# Nanobody design against the phosphocarrier protein HPr

HPr is a small bacterial protein that relays phosphoryl groups in the sugar phosphotransferase system. The site considered here is a largely helical surface, together with the loops that border it, and the binder is a nanobody (VHH).

Target sequence: MKEFKYTIKDPVGIHARPAGLLVKELTAFSSNVSIHRGEDSCDGKKLLAMMKLRVKQGEEIILRVEGPDEDAATAAAKAFIESTL

Starting nanobody: EVQLVESGGGLVKPGGSLRLSCAASGFTFSKYFNFWFRQAPGKEREFVSAINKDGRTYYADSVKGRFTISRDNAKNSLYLQMNSLRAEDTAVYYCVTNVRYGSRYRLYWGQGTLVTVSS

Backbone model:
Amino acid sequence: MKEFKYTIKDPVGIHARPAGLLVKELTAFSSNVSIHRGEDSCDGKKLLAMMKLRVKQGEEIILRVEGPDEDAATAAAKAFIESTL
Amino acid sequence: EVQLVESGGGLVKPGGSLRLSCAASGFTFSKYFNFWFRQAPGKEREFVSAINKDGRTYYADSVKGRFTISRDNAKNSLYLQMNSLRAEDTAVYYCVTNVRYGSRYRLYWGQGTLVTVSS
Repeated sequence: MKEFKYTIKDPVGIHARPAGLLVKELTAFSSNVSIHRGEDSCDGKKLLAMMKLRVKQGEEIILRVEGPDEDAATAAAKAFIESTL
Repeated sequence: EVQLVESGGGLVKPGGSLRLSCAASGFTFSKYFNFWFRQAPGKEREFVSAINKDGRTYYADSVKGRFTISRDNAKNSLYLQMNSLRAEDTAVYYCVTNVRYGSRYRLYWGQGTLVTVSS
């Protein structure tokens, strides 16, 4: 299992365009991905669920990745998030 | 049969450059997510760079601005141009692709090519 913590910099937070692109990136991997905002969490491969987390600028998320390709999945997600959100 | 063969590693002085190549057979690079990972002695494997099927590129912070990933679809080859090399870049570099078979993706790793950066 891999874990990645990140504080959102995007002024709109996790909104539809970057969320859709992130989901697209993550669906290329077999690993399970969850995104955590405090006590709430969602499947990182489900666009509507990610949008319902309502993550805002300045909030910390935790990405948790577990599966046979977890190293690659975490690396891709981290690179995308750091460059986009 | 999926095969990945890296080449281009070697000994280079700090500040120097190397270009790594990876030839693929058994699949088409442009259909999948392609990566360079590296592993230094005594350390875990770490992400270096990636290119997705749409051609968007990603870099670890430690290599951003110094390394460039590229893909030649006609030659079915993946490249890593490494400039301004530092001692901490010394590692075995792996070409990695996340290939789909059926309903699942599976990581395929090359054998690695050694890059040594030393005075």

All structures and binding outcomes described here are computed, and none is measured in the laboratory. Residues are numbered sequentially along each chain, without an antibody numbering scheme. Each design applies one or more replacements to the baseline, meaning the best design so far. The first baseline is the starting nanobody, which cannot be placed on HPr with confidence.

## CDR2 and the helix around target Lys24

K53R is predicted to improve binding. The new arginine, in CDR2, forms a hydrogen bond to the backbone of target Lys24. Arginine reaches slightly farther than lysine and offers more hydrogen bond donors, which may help it engage this helix, although the start provides no reliable pose for comparison. K53R is carried forward.

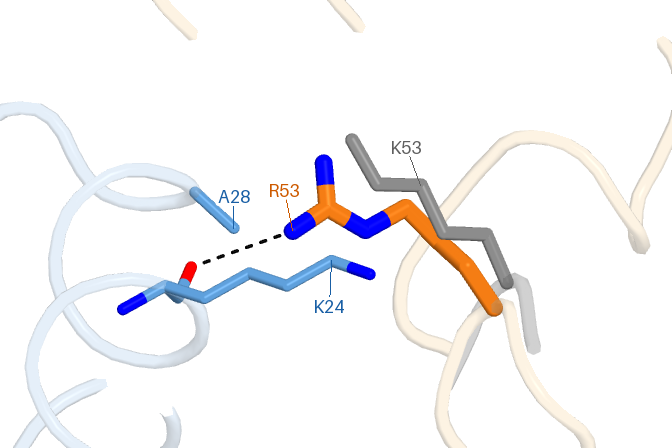
K53R beside target Lys24 and Ala28, with the old side chain in gray, the new one in orange and target residues in blue. In every panel, a dashed line is a polar contact in that particular model; the text follows the consensus of the predictions, so the two can differ.

## CDR1, CDR3 and the patch around target Phe29

F33I+Y58V+L107F is a far poorer predicted binder and is set aside. In the baseline, Phe33 of CDR1 lies against target Glu25, Ala28, Phe29 and Ala76. Tyr58 of CDR2 hydrogen bonds to target Glu25 and rests on Ala79 and Phe80, while Leu107 of CDR3 meets target Asp69 and Ala72. The variant has no dependable pose. Losing the rings at 33 and 58, along with the tyrosine hydroxyl, is a plausible cause, but the replacements cannot be judged separately.

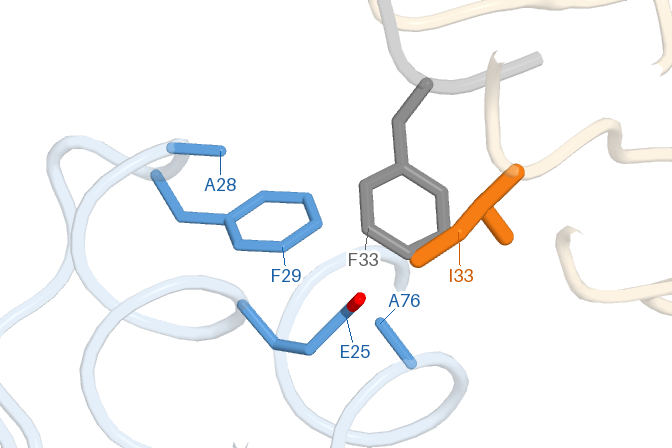
F33I with target Glu25, Ala28, Phe29 and Ala76.

N98P is predicted to impair binding severely, so the baseline stays. Asn98 of CDR3 touches target Phe29 and hydrogen bonds to target Asp69 and the backbone of Ala28. With proline, the complex is no longer modelled reliably. Proline has no polar side chain and restricts the backbone, and either change may be too much for CDR3 as it stands in this baseline.

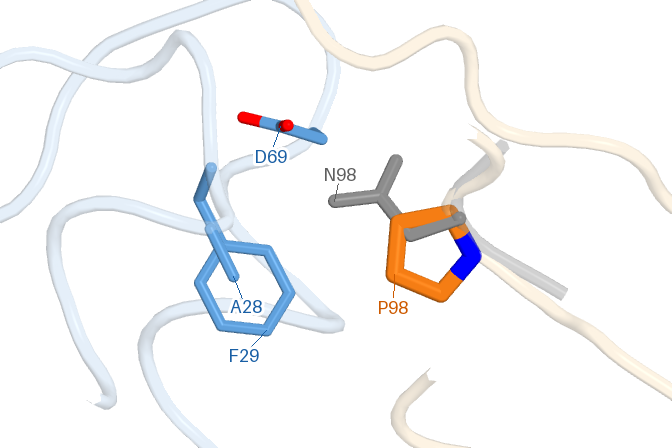
N98P with target Ala28, Phe29 and Asp69.

F33G is far inferior by the score and is not kept. Glycine removes the whole side chain that covers target Glu25, Ala28, Phe29 and Ala76, and the nanobody's placement becomes uncertain. As a lone replacement, it shows that binder position 33 matters in its own right, probably because the ring buries a mostly nonpolar patch.

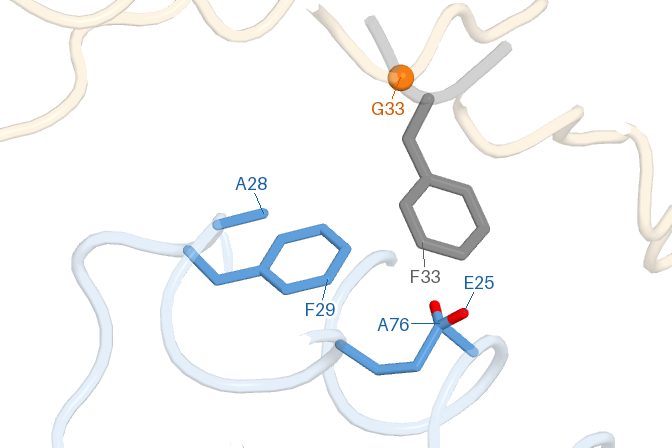
F33G with target Glu25, Ala28, Phe29 and Ala76.

## CDR3 and the loops at target Ser30 and Asp69

R104H leaves predicted binding about unchanged, and the baseline keeps its arginine. Arg104 of CDR3 only grazes target Ser30, and histidine does the same. With so little contact, neither side chain appears to contribute much.

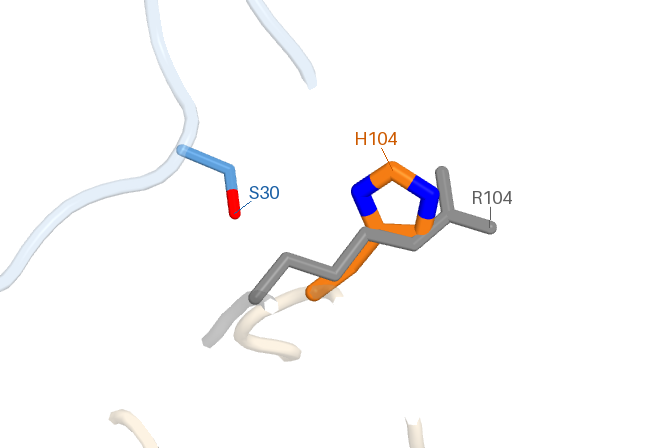
R104H near target Ser30.

N52H+R56S+L107K is expected to be a much weaker binder and is dropped. In the baseline's CDR2, Asn52 hydrogen bonds to target Glu25, and Arg56 to target Ser83. Binder Leu107 sits against target Asp69 and Ala72. No trustworthy pose emerges for the variant. Histidine changes the bonding geometry and serine lacks arginine's reach, so the CDR2 bonds may be lost. Lysine might seem suited to the acidic stretch from target Asp69 to Asp71, but its own effect is hidden by the other replacements.

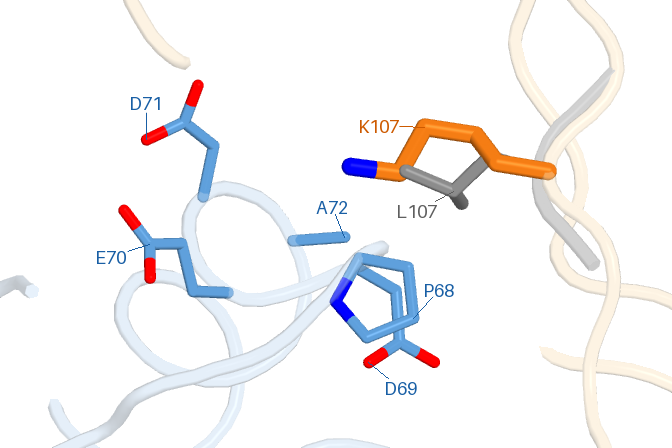
L107K, laid onto the earlier design's pose, with target Pro68, Asp69, Glu70, Asp71 and Ala72.

N98L is a far poorer predicted binder and is also dropped. Leucine is close to asparagine in size, but its side chain cannot make the hydrogen bonds to target Asp69 and the Ala28 backbone, and the pose becomes unreliable. Adding nonpolar surface beside target Phe29 is apparently not enough at this position.

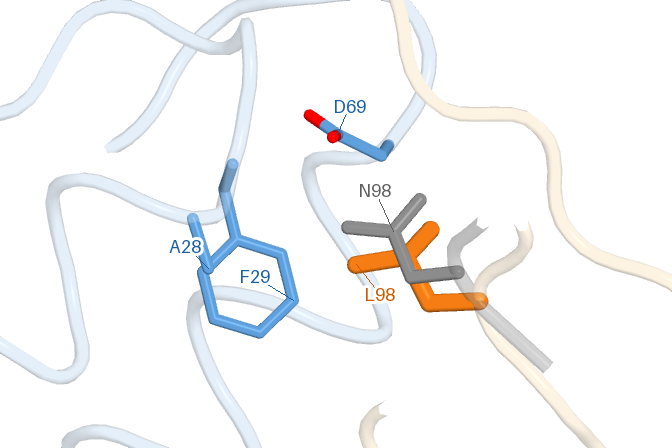
N98L with target Ala28, Phe29 and Asp69.

S103G+R104Q+L107E is predicted to improve binding greatly. Within CDR3, position 103 has no lasting target contact as either serine or glycine. Gln104 rests on target Pro68, where arginine only brushed Ser30. Glu107 keeps leucine's contact with target Asp69, exchanges Ala72 for Asp71, and hydrogen bonds to the backbone of target Glu70 and Asp71. Elsewhere, binder Phe35 gains contact with target Ala75 and Ala76, binder Phe37 reaches target Ala75, and binder Asp61 is no longer close to the like charge of target Glu82.

A glutamate next to target Asp71 looks unfavorable by charge alone. However, this is the start of a helix, where exposed backbone NH groups often welcome a carboxylate, and those bonds may outweigh the repulsion. Glycine may also let the loop settle differently. The gain belongs to the combination, and all three replacements join K53R in the baseline.

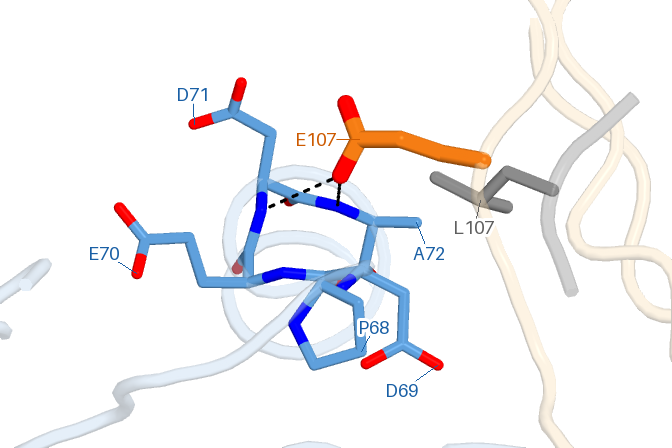
L107E with target Pro68, Asp69, Glu70, Asp71 and Ala72.

## The central helical surface and its rim

F33N+Y58L+N98R is far inferior by the score, leaving the baseline as it is. The replacements remove the Phe33 ring from target Glu25, Phe29 and Ala76, and the Tyr58 hydroxyl from target Glu25. They also put a long, charged side chain where Asn98 bonds to target Ala28 and Asp69. The variant cannot be placed reliably. Any attraction between arginine and target Asp69 seems insufficient to offset the combined disruption.

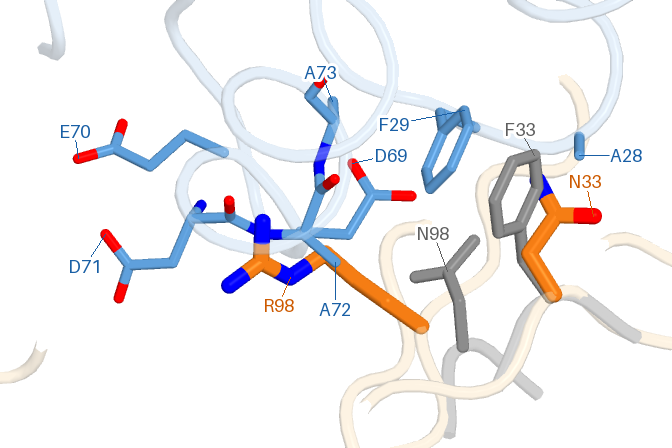
N98R and F33N, laid onto the earlier design's pose, with target Ala28, Phe29 and Asp69 through Ala73.

R53K is predicted to impair binding, so arginine stays. In this baseline, binder Arg53 hydrogen bonds to target Thr27 and lies against Ala28, whereas lysine makes no persistent contact. This reversal agrees with the K53R result and suggests that the shape and bonding of the guanidinium group matter beyond positive charge.

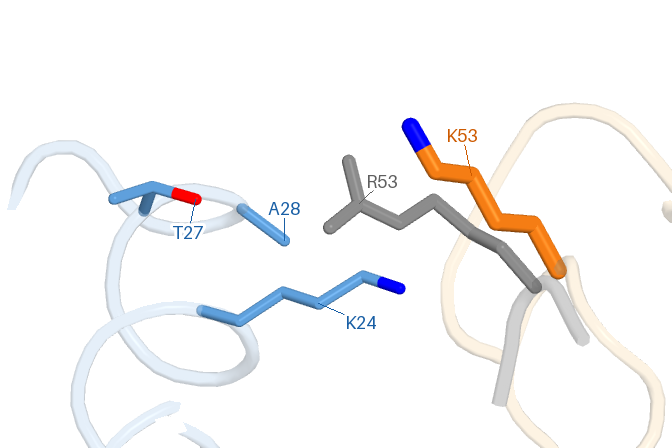
R53K with target Lys24, Thr27 and Ala28.

Y105W is expected to be a much weaker binder and is rejected. Tyr105 of CDR3 lies over target Ala28 and Phe29 while its backbone hydrogen bonds to target Ser30. Tryptophan leaves the pose in doubt. Its larger ring system may not fit without pulling the loop's backbone away from that bond.

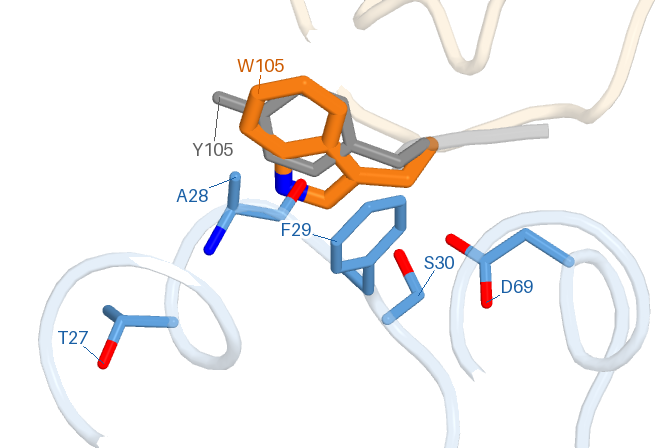
Y105W with target Thr27, Ala28, Phe29, Ser30 and Asp69.

F33H is a far poorer predicted binder and is not adopted. Histidine keeps a flat ring at the position facing target Glu25, Phe29 and Ala76, yet no reliable complex results. Its ring is smaller and more polar than phenylalanine's. Taken with F33G, this suggests that the patch needs a sizeable nonpolar partner.

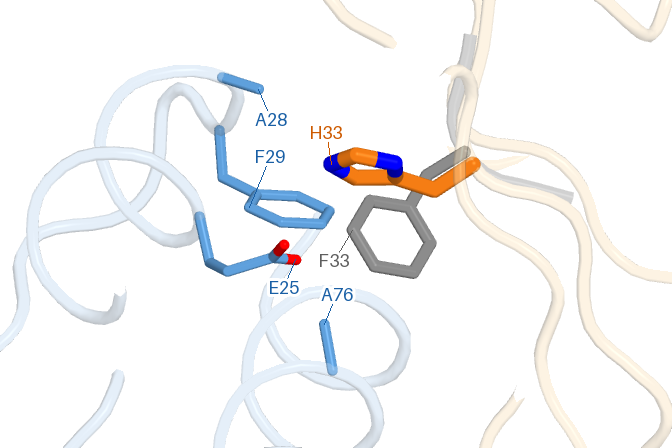
F33H with target Glu25, Ala28, Phe29 and Ala76.

F35W is predicted to impair binding sharply, and phenylalanine is retained. Phe35 of CDR1 sits among target Phe29, Ala72, Ala75 and Ala76, while the tryptophan variant has no well-defined placement. Alanines allow a ring to come close to the helix backbone, which probably leaves little room for a bulkier one.

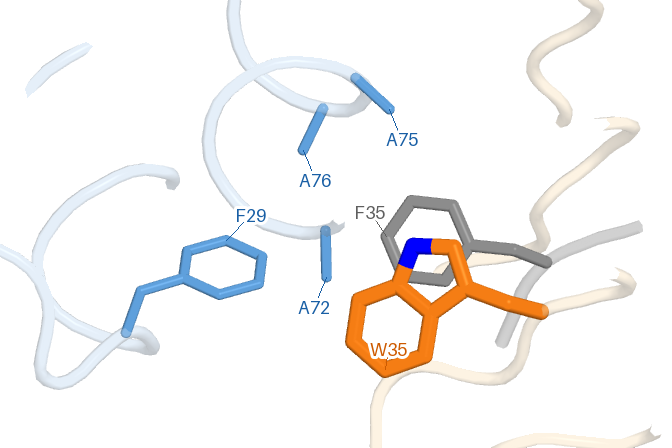
F35W with target Phe29, Ala72, Ala75 and Ala76.

R53K+N98I+Y105H is far inferior by the score and is discarded. It alters the binder's hold on target Thr27 through Arg53, on target Ala28, Phe29 and Asp69 through Asn98, and on target Ala28 to Ser30 through Tyr105. The resulting pose is too uncertain to read. R53K is already unfavorable alone, and the other replacements plausibly loosen the same stretch of HPr further.

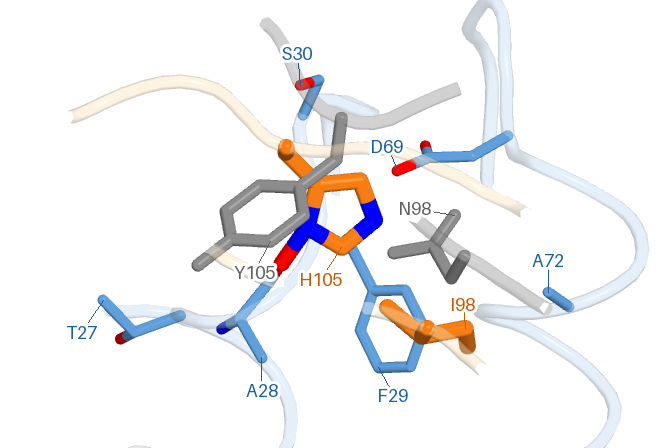
Y105H and N98I with target Thr27, Ala28, Phe29, Ser30, Asp69 and Ala72.

N98P, applied to the present baseline, is a better predicted binder. Pro98 gives up asparagine's hydrogen bonds to target Ala28 and Asp69, but stays against Phe29 and Asp69 and adds contact with target Ala72. Binder Phe33 also regains target Ala28, and binder Arg53 recovers its bond to the backbone of target Lys24.

The same replacement is strongly unfavorable in the earlier baseline, which differs only in lacking S103G+R104Q+L107E. One interpretation is that a CDR3 secured near target Pro68 to Asp71 can spare the Asn98 bonds and profit from a compact, rigid residue. N98P is carried forward.

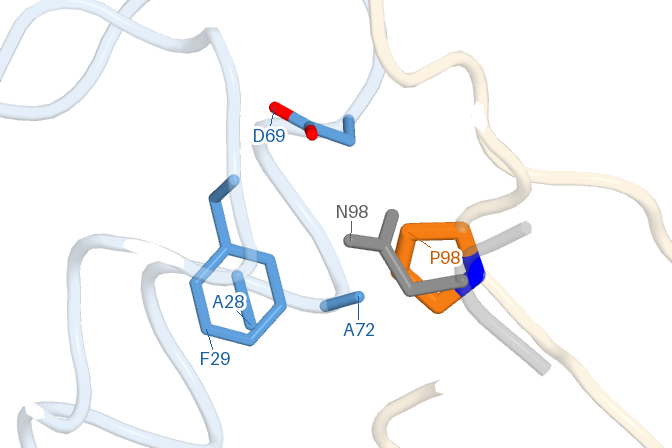
N98P with target Ala28, Phe29, Asp69 and Ala72.

## The CDR3 edge along target Ser30 and Pro68

Y58L+Y105S+E107Y is expected to be a much weaker binder, and the baseline holds. Leucine cannot reproduce the bond from Tyr58 to target Glu25, and serine lacks the ring that Tyr105 lays on target Ala28 and Phe29. Binder Glu107, which here forms a main-chain hydrogen bond with target Pro68 and bonds to the backbone of target Ala72, is also replaced. Tyrosine removes the like charge beside target Asp71, but the variant has no credible pose, and the loss cannot be assigned to one replacement.

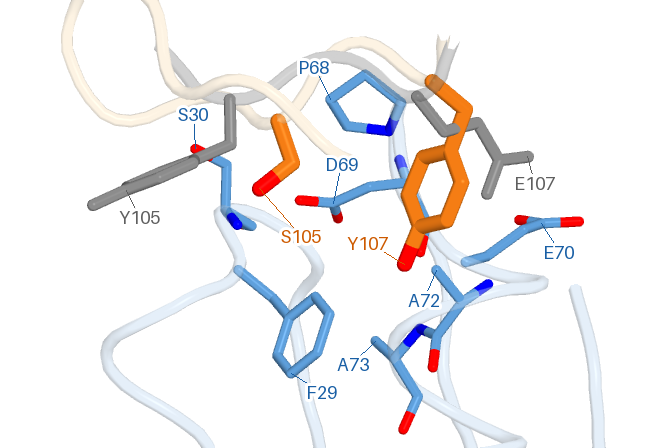
E107Y and Y105S, laid onto the earlier design's pose, with target Phe29, Ser30, Pro68, Asp69, Glu70, Ala72 and Ala73.

R53K+Q104E+Y105H is predicted to impair binding greatly and is not kept. Lys53 loses arginine's contacts with target Lys24, Thr27 and Ala28, and Glu104 loses glutamine's contacts with target Ser30 and Pro68. His105 touches and hydrogen bonds to target Ser30 but no longer covers Ala28 and Phe29. In addition, binder Phe33 parts from target Ala28, and binder Arg56 loses its bond to target Ser83. The modelled interface thus loosens beyond the replaced positions.

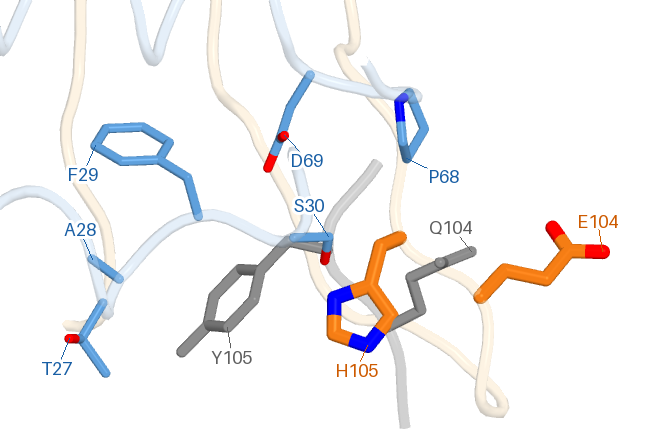
Y105H and Q104E with target Thr27, Ala28, Phe29, Ser30, Pro68 and Asp69.

Q104D is a far poorer predicted binder, so glutamine remains. Binder Gln104 lies against target Ser30 and Pro68, and with aspartate the nanobody has no secure placement. The shorter side chain may fail to reach those residues, but arginine and histidine make little contact here in an earlier baseline and still allow a pose. Negative charge near the acidic stretch that follows target Pro68 may therefore be part of the penalty.

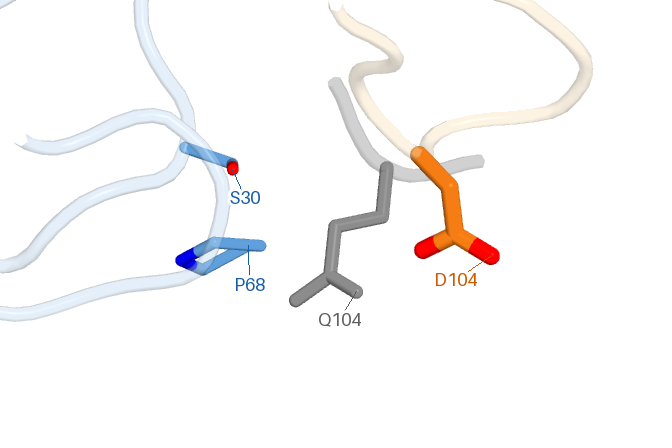
Q104D with target Ser30 and Pro68.

## The whole interface

The best design overall is K53R+N98P+S103G+R104Q+L107E. It is far superior to the starting nanobody by the score, and its interface is predicted with confidence.

Final nanobody: EVQLVESGGGLVKPGGSLRLSCAASGFTFSKYFNFWFRQAPGKEREFVSAINRDGRTYYADSVKGRFTISRDNAKNSLYLQMNSLRAEDTAVYYCVTPVRYGGQYREYWGQGTLVTVSS

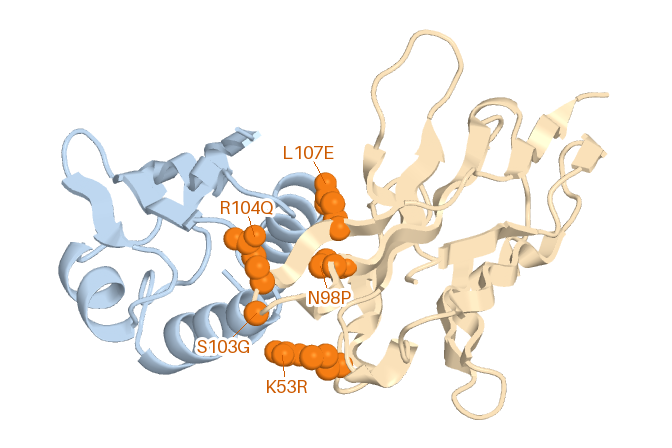
The whole final complex, with HPr in pale blue, the nanobody in pale orange and the side chains that differ from the start as orange spheres.

The predictions favor a closely fitted aromatic center over target Phe29 and the surrounding alanines. Binder Phe33, Phe35 and Tyr105 supply it, with framework Phe37 and Phe47 extending the contact around target Ala75. Size and polarity both appear to count: glycine or histidine at 33, and tryptophan at 35 or 105, each carry a large predicted cost.

At the rim, the predictions favor hydrogen bonding side chains in CDR2. Arginine is preferred to lysine at 53, facing target Lys24 and Thr27. In the final model, binder Asn52 and Tyr58 bond to target Glu25, binder Asp54 forms a salt bridge with target Lys24, and binder Arg56 bonds to target Ser83. These are reasonable to preserve, though none of the four is tested alone.

In CDR3, the favored set is Gly103, a neutral Gln104 against target Pro68, and Glu107 engaging the target backbone near the start of the helix. Proline at 98 is favored only with that set in place, and without it asparagine is preferred to both proline and leucine. Aspartate at 104 is best avoided. Along this acidic edge of HPr, charge alone is a poor guide to predicted binding, and a replacement needs to be judged together with the rest of its loop.